User: The target is an N-acetyltransferase domain-containing protein from Paenibacillus, possibly just one domain of it: MAEVIRLATLTDAPRILELTHRAYESIRELGLDFPAASADLNMVENNINLNRCYILLIDNVIISTVSVAKAESVRKVIDYPYDFPFIWWFATDPSYERKGIGGRLLDEVEAIIRRDLRASAVTLATSTRHPWLIDMYKRRGYELVFESEKGERGSSVILKKNL

The starting design is an antibody Fv: VH: EVQLVESGGGLVQPGGSLRLSCAASGFNINRFPFHWVRQAPGKGLEWVAYIIIDWGVTYYADSVKGRFTISADTSKNTAYLQMNSLRAEDTAVYYCARSDYEIVGEIFYYWGQGTLVTVSS VL: DIQMTQSPSSLSASVGDRVTITCRASQSIGNYLAWYQQKPGKAPKLLIYSASNLQSGVPSRFSGSRSGTDFTLTISSLQPEDFATYYCQQNYDPPWTFGQGTKVEIK

Here is the predicted structure of the unmutated complex.
């Protein structure tokens, strides 16, 4: 299988939208308020233009995506008290789960953040209601650094990994 | 079509200053690491500096740190290398370069034709 | 800084010869290595990325390989247009360092 990792362009947006909707089905079923779960084409295109949207392709098909946003962009959407690069919009095609594809993309993007963007850490947000995401990120070396007030839908958390 | 065109090279005395330009077309310089690489006459390649404009990141080789400044004007899609306190060992052909968007990492797929800087008394 | 030690500094070869150029990194860099060809008066041209991947449009007689921190560029059957200087470059960590170059000359 020919595996390629690159930045997305606007021509990739329709396939990224399809991938995102498929990958975020379980997020929607849990009732979690992740903007990507209900994204439209315009939101995908804006993310490509404003953030570093990385994609992993297998045989020229986009199978996984993850974006890197600047702290100032994240602050427009959530209460974000840090200055580190922020990962969002992480999605892997459900048909390719358990093959390590999302992990390989994330490894390469973390390397880009350290190496090219010269950052000492990377952050992301998730929900305490998700059954495995926090544990998955902890196994990858992330640690919880912020937890919002608990509500009826659980807490939002920010995880951080030193690079 | 991606193109990079350098200009601004010339003859300058030691201690002098010079500003190089690299005009880009076919892509938005805001999105990609943009590099200067130099080659002294008869010598090998030496990386000089890069900028990632949208993230505000610059990084310099130790040999030029404090003397050279990389910058850009996104309205002109042009990057610059301001060279101050020039020394004879800065004599080189200066290339601007960009990585390929399909190849992760700092691999120089696109190069300009180079502009010669000669530092001589 | 990661130092790239390239050998030989020059070699003479005939058309049809198998040519091998090596490059050693001063530390582990994984597959983050590229090879370039440069002809007199021209900018370098990318040949190989990620240690062994042939860039589009590059003839298949060029190949790259890695063994630990040792990297090899091979030209299986040298052609007249292959007489040039070759550079390795690591892209693992800045500063992005090059080998000192290998000049391949006509015998």
């Amino acid at each position: 299988m020919a595996e390629v990792i690159r930045l997305a362009t606007l021509t990739d947006a329709p396939r990224i939208l399809e991938l995102t909707h498929r990958a975020y089905e379980s997020i929607r079923e849990l009732g979690l308020d992740f903007p990507a779960a209900s994204a439209d084409l315009n939101m995908v295109e804006n993310n490509i233009n404003l953030n570093r949207c990385y994609i992993l392709l297998i045989d020229n098909v986009i199978i996984s995506t993850v974006s890197v946003a600047k702290a100032e962009s994240v602050r427009k959407v959530i209460d974000y008290p840090y200055d580190f690069p922020f990962i969002w919009w992480f999605a892997t095609d459900p048909s390719y789960e358990r093959k390590g594809i999302g992990g390989r993309l994330l490894d390469e993007v973390e390397a880009i953040i350290r190496r090219d963007l010269r950052a000492s850490a990377v952050t992301l947000a998730t929900s305490t209601r998700h059954p495995w995401l926090i544990d998955m990120y902890k196994r990858r070396g992330y640690e919880l650094v912020f937890e919002s007030e608990k509500g009826e839908r659980g807490s939002s958390v920010i995880l951080k990994k030193n690079l | 079509e991606v193109q990079l065109v350098e200009s601004g090279g010339g003859l300058v005395q030691p201690g002098g200053s010079l500003r190089l330009s690299c005009a880009a077309s076919g892509f938005n310089i805001n999105r990609f690491p943009f590099h200067w690489v130099r080659q002294a006459p008869g010598k090998g390649l030496e990386w000089v500096a890069y900028i990632i404009i949208d993230w505000g990141v610059t990084y310099y080789a130790d040999s030029v740190k404090g003397r050279f400044t990389i910058s850009a004007d996104t309205s002109k899609n042009t990057a610059y290398l301001q060279m101050n306190s020039l020394r004879a060992e800065d004599t080189a052909v200066y290339y601007c370069a960009r990585s390929d968007y399909e190849i992760v990492g700092e691999i120089f797929y696109y190069w300009g034709q180079g502009t010669l800087v000669t530092v001589s008394s | 800084d990661i130092q790239m030690t390239q050998s030989p500094s020059s070699l003479s070869a005939s058309v049809g010869d198998r040519v091998t150029i090596t490059c050693r990194a001063s530390q582990s860099i994984g597959n983050y290595l590229a090879w370039y060809q440069q002809k007199p008066g021209k900018a370098p041209k990318l040949l190989i990325y990620s240690a062994s991947n042939l860039q589009s449009g590059v003839p298949s007689r060029f190949s790259g390989s890695r063994s630990g921190t040792d990297f090899t560029l091979t030209i299986s059957s040298l052609q007249p247009e292959d007489f040039a200087t070759y550079y390795c470059q690591q892209n693992y960590d800045p500063p992005w360092t090059f080998g000192q170059g290998t000049k391949v000359e006509i015998k």

How does it sit?

Advisor: All structures and outcomes here come from computation, not from measured affinities. HC and LC mark the antibody's heavy and light chains, and numbering is sequential along each chain.

In CDR-H1, HC R31 hydrogen-bonds to the target backbone at I48, N49, N51 and R52. In CDR-H2, HC D54 forms a salt bridge with target R52, and HC W55 rests against neighbouring strands and loops. CDR-H3 reaches target R6, E108 and D116, while CDR-L3 meets the target's R114, R115 and R118, at the end of a helix.

User: Is HC N30Y likely to reinforce the interaction?

Advisor: No, it is likely left as is. Neither asparagine nor tyrosine makes a lasting target contact from this CDR-H1 position, so the ring seems to add nothing. The starting design stays.

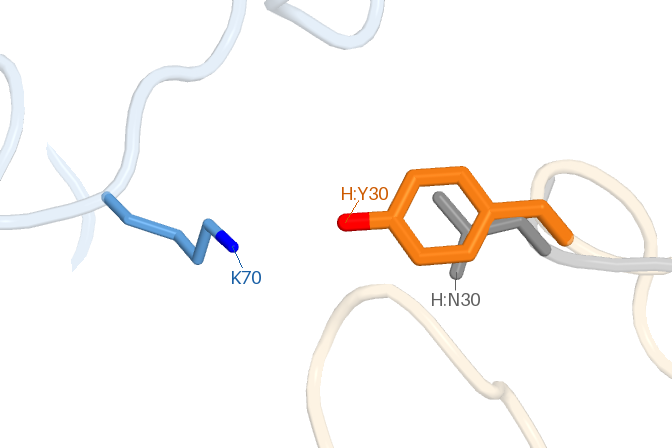
HC N30Y near target K70, with the old side chain gray, the new one orange and target residues blue. Each close-up shows one of several predicted models, with close polar atoms joined by dashes; some don't hold up in repeat predictions, and the text doesn't count them.

User: Does the HC F32V variant show enhanced affinity over the starting design?

Advisor: No, predicted affinity is comparable. In CDR-H1, both phenylalanine and the smaller valine only graze target L7 and R52, so there is apparently little packing to lose. The swap is not kept.

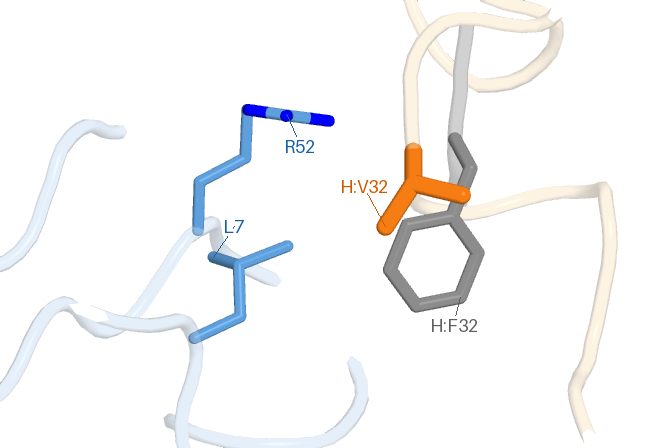
HC F32V beside target L7 and R52.

User: What is the expected outcome of HC G105R?

Advisor: Probably improved binding. The CDR-H3 glycine hardly reaches target R115, whereas arginine lies against E108 and R115 and forms a salt bridge with E108. That pairing and the added surface plausibly outweigh the nearby positive charge of R115. Elsewhere, LC P94 gains packing on target R115 and HC E106 loses its packing on D116. This becomes the best design so far.

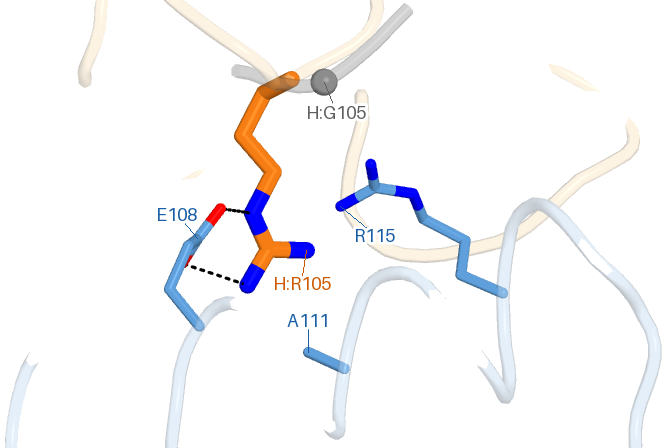
HC G105R with target E108, A111 and R115.

User: Where does LC P94I stand relative to the best design so far?

Advisor: Behind it in predicted binding. The CDR-L3 proline packs against target R115, but isoleucine only brushes R115 and R118, and HC I52 loses its contact with target L117. Proline's rigid ring may hold the loop in a shape that fits here. The proline stays.

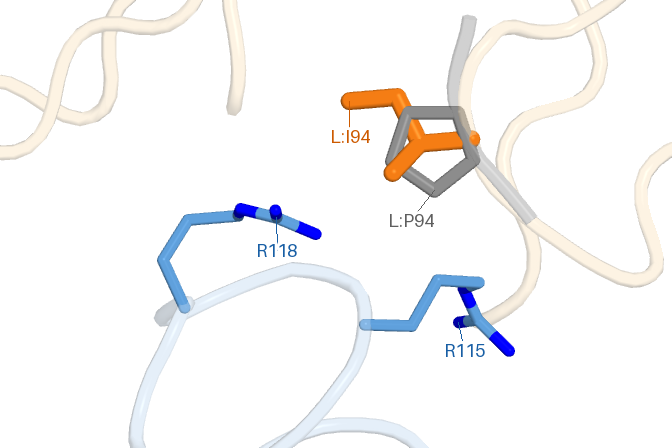
LC P94I beside target R115 and R118.

User: Will the target be bound less tightly after HC Y101D with LC Y92D?

Advisor: No, about equally tightly in the prediction. In CDR-H3, aspartate gives up the tyrosine's packing on target R6. In CDR-L3, where tyrosine only skims target R114 and R115, aspartate makes a salt bridge and a backbone hydrogen bond with R115. HC I52 also slips off target L117. Gains and losses may cancel, or all may be minor. Neither swap is kept.

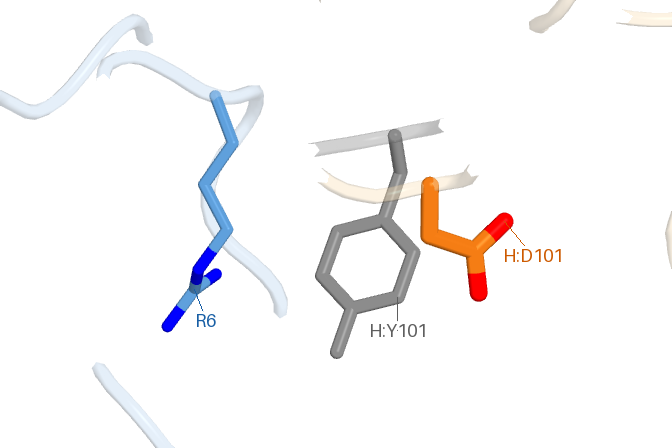
HC Y101D beside target R6.

User: Would HC W55Y disrupt binding?

Advisor: Yes, binding is predicted to weaken. The CDR-H2 tryptophan spreads over target R52, V68, A69, K70, P85 and L117. Tyrosine keeps R52, K70 and L117 but loses the rest, and HC V104 comes away from target E108. The smaller ring probably cannot cover this largely nonpolar patch, so tryptophan stays.

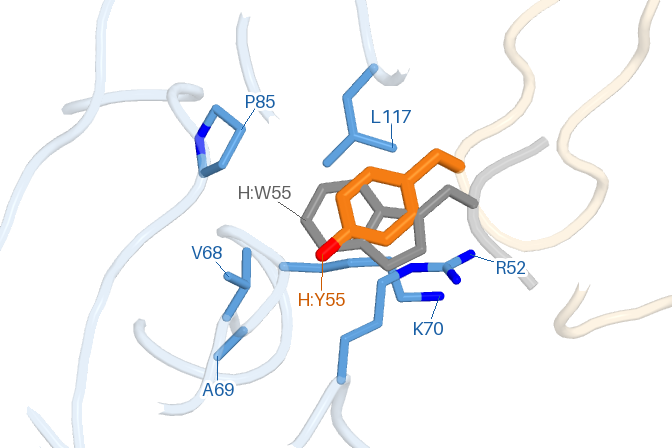
HC W55Y among target R52, V68, A69, K70, P85 and L117.

User: Is the interaction likely to be reinforced by HC N30Y together with HC R31K?

Advisor: Yes, likely reinforced. HC Y30 again makes no steady contact. In the best design so far, HC R31 hydrogen-bonds to the backbone of target I48 and, through its own backbone, to R52. Lysine keeps these and adds the backbone of N51, though HC V104 loses its packing on target E108.

Lysine's compact charged tip may suit the backbone carbonyls at this helix end. Since N30Y changed little earlier, R31K is the likelier cause, but it is not tested alone. Both swaps are carried forward.

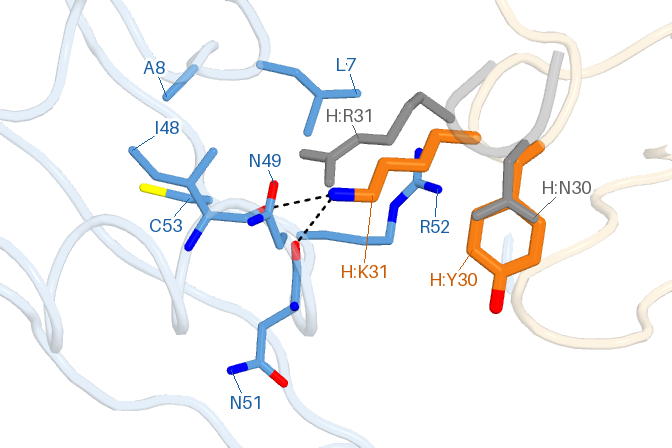
HC R31K and N30Y with target L7, A8, I48, N49, N51, R52 and C53.

User: Does the variant with HC I52L, HC V104T and LC N91D show enhanced affinity over that design?

Advisor: Yes, predicted affinity is enhanced. In CDR-H3, where valine has no steady contact, threonine packs against target I5 and I112, hydrogen-bonds to E108 and makes a backbone hydrogen bond with R115. Its methyl and hydroxyl seem suited to this mixed surface. In CDR-H2, leucine keeps isoleucine's contact with target L117 but trades D116 for R52. In CDR-L3, aspartate loses asparagine's backbone hydrogen bond to target R115.

Elsewhere, HC F32 settles against target L7 and HC D54 against R52, while HC Y50 loses a hydrogen bond to the R115 backbone. No swap can be credited alone, and all three enter the best design so far.

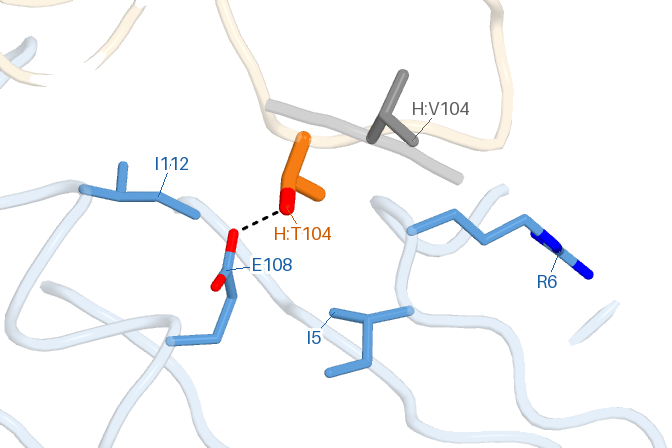
HC V104T with target I5, R6, E108 and I112, the old binder superimposed on the new pose.

User: What is the expected outcome of HC Y101F?

Advisor: Probably unchanged binding. The CDR-H3 tyrosine now both hydrogen-bonds to target R6 and packs against it, while phenylalanine, lacking the hydroxyl, scarcely touches it. That contact seems to contribute little. The swap is not kept.

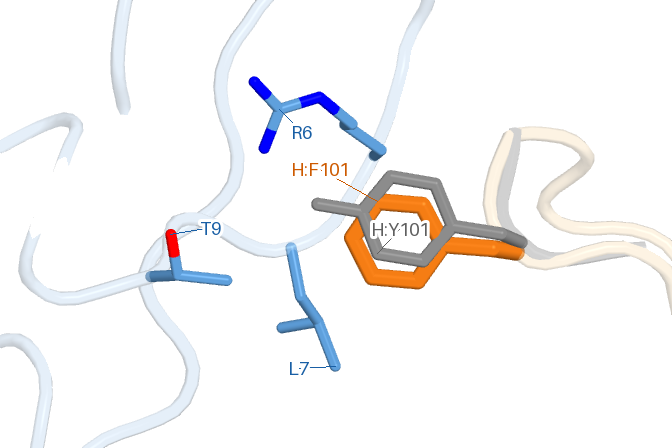
HC Y101F near target R6, L7 and T9.

User: Where does HC D54A stand relative to the best design so far?

Advisor: Far behind it in predicted binding. Alanine keeps the CDR-H2 backbone hydrogen bond to target K70 but loses aspartate's salt bridge and packing with R52. HC L52 also leaves target R52, and HC E102 leaves V4. The aspartate appears to anchor this region, and it stays.

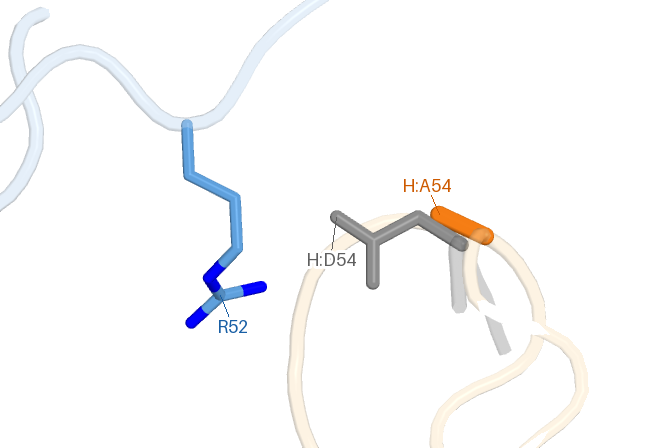
HC D54A beside target R52.

User: Will the target be bound less tightly after HC Y101A, LC Y92D and LC P94Y together?

Advisor: Yes, less tightly in the prediction. Alanine in CDR-H3 gives up the hydrogen bond and packing with target R6. In CDR-L3, D92 keeps the backbone hydrogen bond to target R114, and Y94 packs on R118 as proline does, adding a hydrogen bond to it. HC D54 loses its packing on target R52. This variant cannot show which swap is responsible, and none is kept.

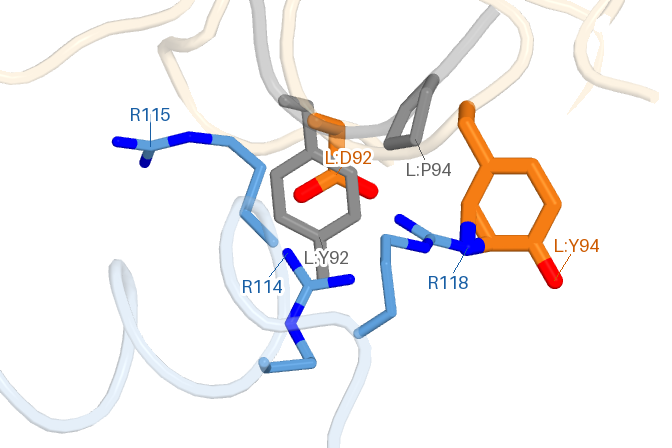
LC P94Y and Y92D with target R114, R115 and R118.

User: Would just LC Y92D and LC P94Y disrupt binding?

Advisor: Yes, binding is predicted to suffer even with HC Y101 intact. LC D92 adds salt bridges with target R114 and R115 and a backbone hydrogen bond to R115, LC Y94 still packs on R118, and HC R105 is no longer near the like charge of R115. These favorable-looking contacts do not explain the loss. Given the P94I result, removing the proline is a reasonable suspect. Both swaps are dropped.

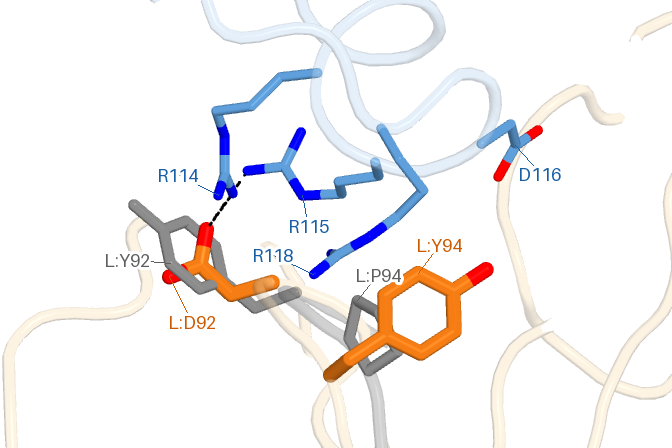
LC Y92D and P94Y with target R114, R115, D116 and R118.

User: Is the interaction likely to be reinforced by HC V57T with HC E106P?

Advisor: No, it is likely undermined. In CDR-H2, valine lies against target L117, while the more polar threonine contacts R118 instead. In CDR-H3, glutamate packs on target D116 despite their like charges, and proline shifts the contact to R115. Lost hydrophobic packing or a reshaped loop could outweigh the relief from repulsion, but the effects cannot be separated. Neither swap is kept.

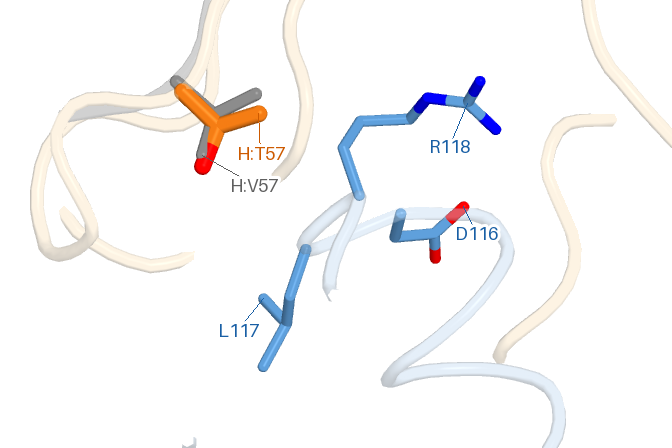
HC V57T beside target D116, L117 and R118.

User: Does the HC D54L variant show enhanced affinity over the best design so far?

Advisor: No, predicted affinity is greatly diminished. Leucine preserves the packing on target R52 and the backbone hydrogen bond to K70, but cannot form the salt bridge. HC K31 also loses its bonds to the target backbone at N49 and N51, and HC L52 leaves R52. With alanine faring similarly, the charge pair seems to matter more than bulk. Aspartate stays.

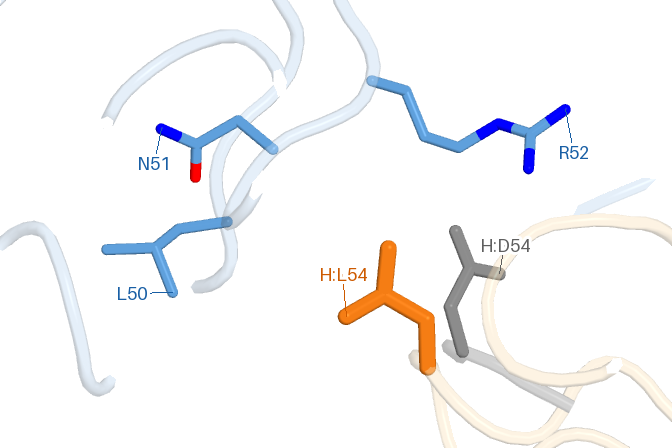
HC D54L with target L50, N51 and R52.

User: Which design is best overall?

Advisor: The one carrying HC N30Y, R31K, I52L, V104T and G105R with LC N91D. It is predicted to bind far better than the start, with a confidently modelled interface.

Its sequence is: VH: EVQLVESGGGLVQPGGSLRLSCAASGFNIYKFPFHWVRQAPGKGLEWVAYILIDWGVTYYADSVKGRFTISADTSKNTAYLQMNSLRAEDTAVYYCARSDYEITREIFYYWGQGTLVTVSS VL: DIQMTQSPSSLSASVGDRVTITCRASQSIGNYLAWYQQKPGKAPKLLIYSASNLQSGVPSRFSGSRSGTDFTLTISSLQPEDFATYYCQQDYDPPWTFGQGTKVEIK

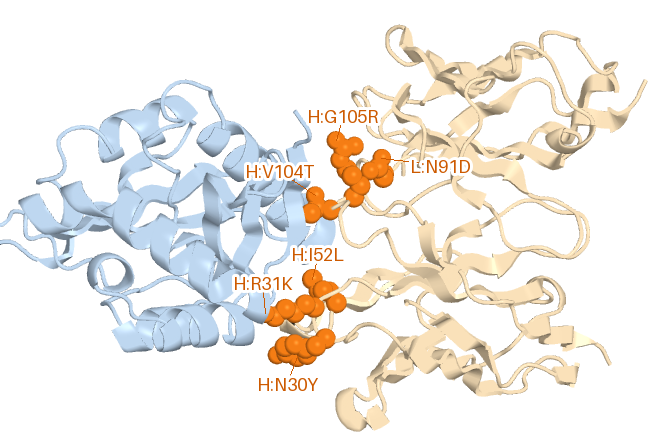
The final complex, with the target pale blue, the binder pale orange and side chains that differ from the start as orange spheres.

User: What does this target want from a binder?

Advisor: The predictions most strongly favor aspartate at HC 54, paired with target R52, and next to it the broad tryptophan ring at HC 55, covering the patch around V68, A69, P85 and L117. They also favor arginine over glycine at HC 105, although its salt bridge is absent from the final model, where HC T104 bonds to target E108.

With less certainty, because they arrive alongside other swaps, the predictions favor lysine at HC 31 for the target backbone from I48 to N51, leucine at HC 52 against R52 and L117, and threonine at HC 104 against I5 and I112. HC 30, 32 and 101 appear tolerant of the swaps tried.

They argue against neutralizing HC D54, shrinking HC W55, replacing LC P94 or combining HC V57T with E106P. Extra salt bridges to the target's arginine-rich helix end bring no predicted gain in these variants, so charge matching alone is a poor guide there.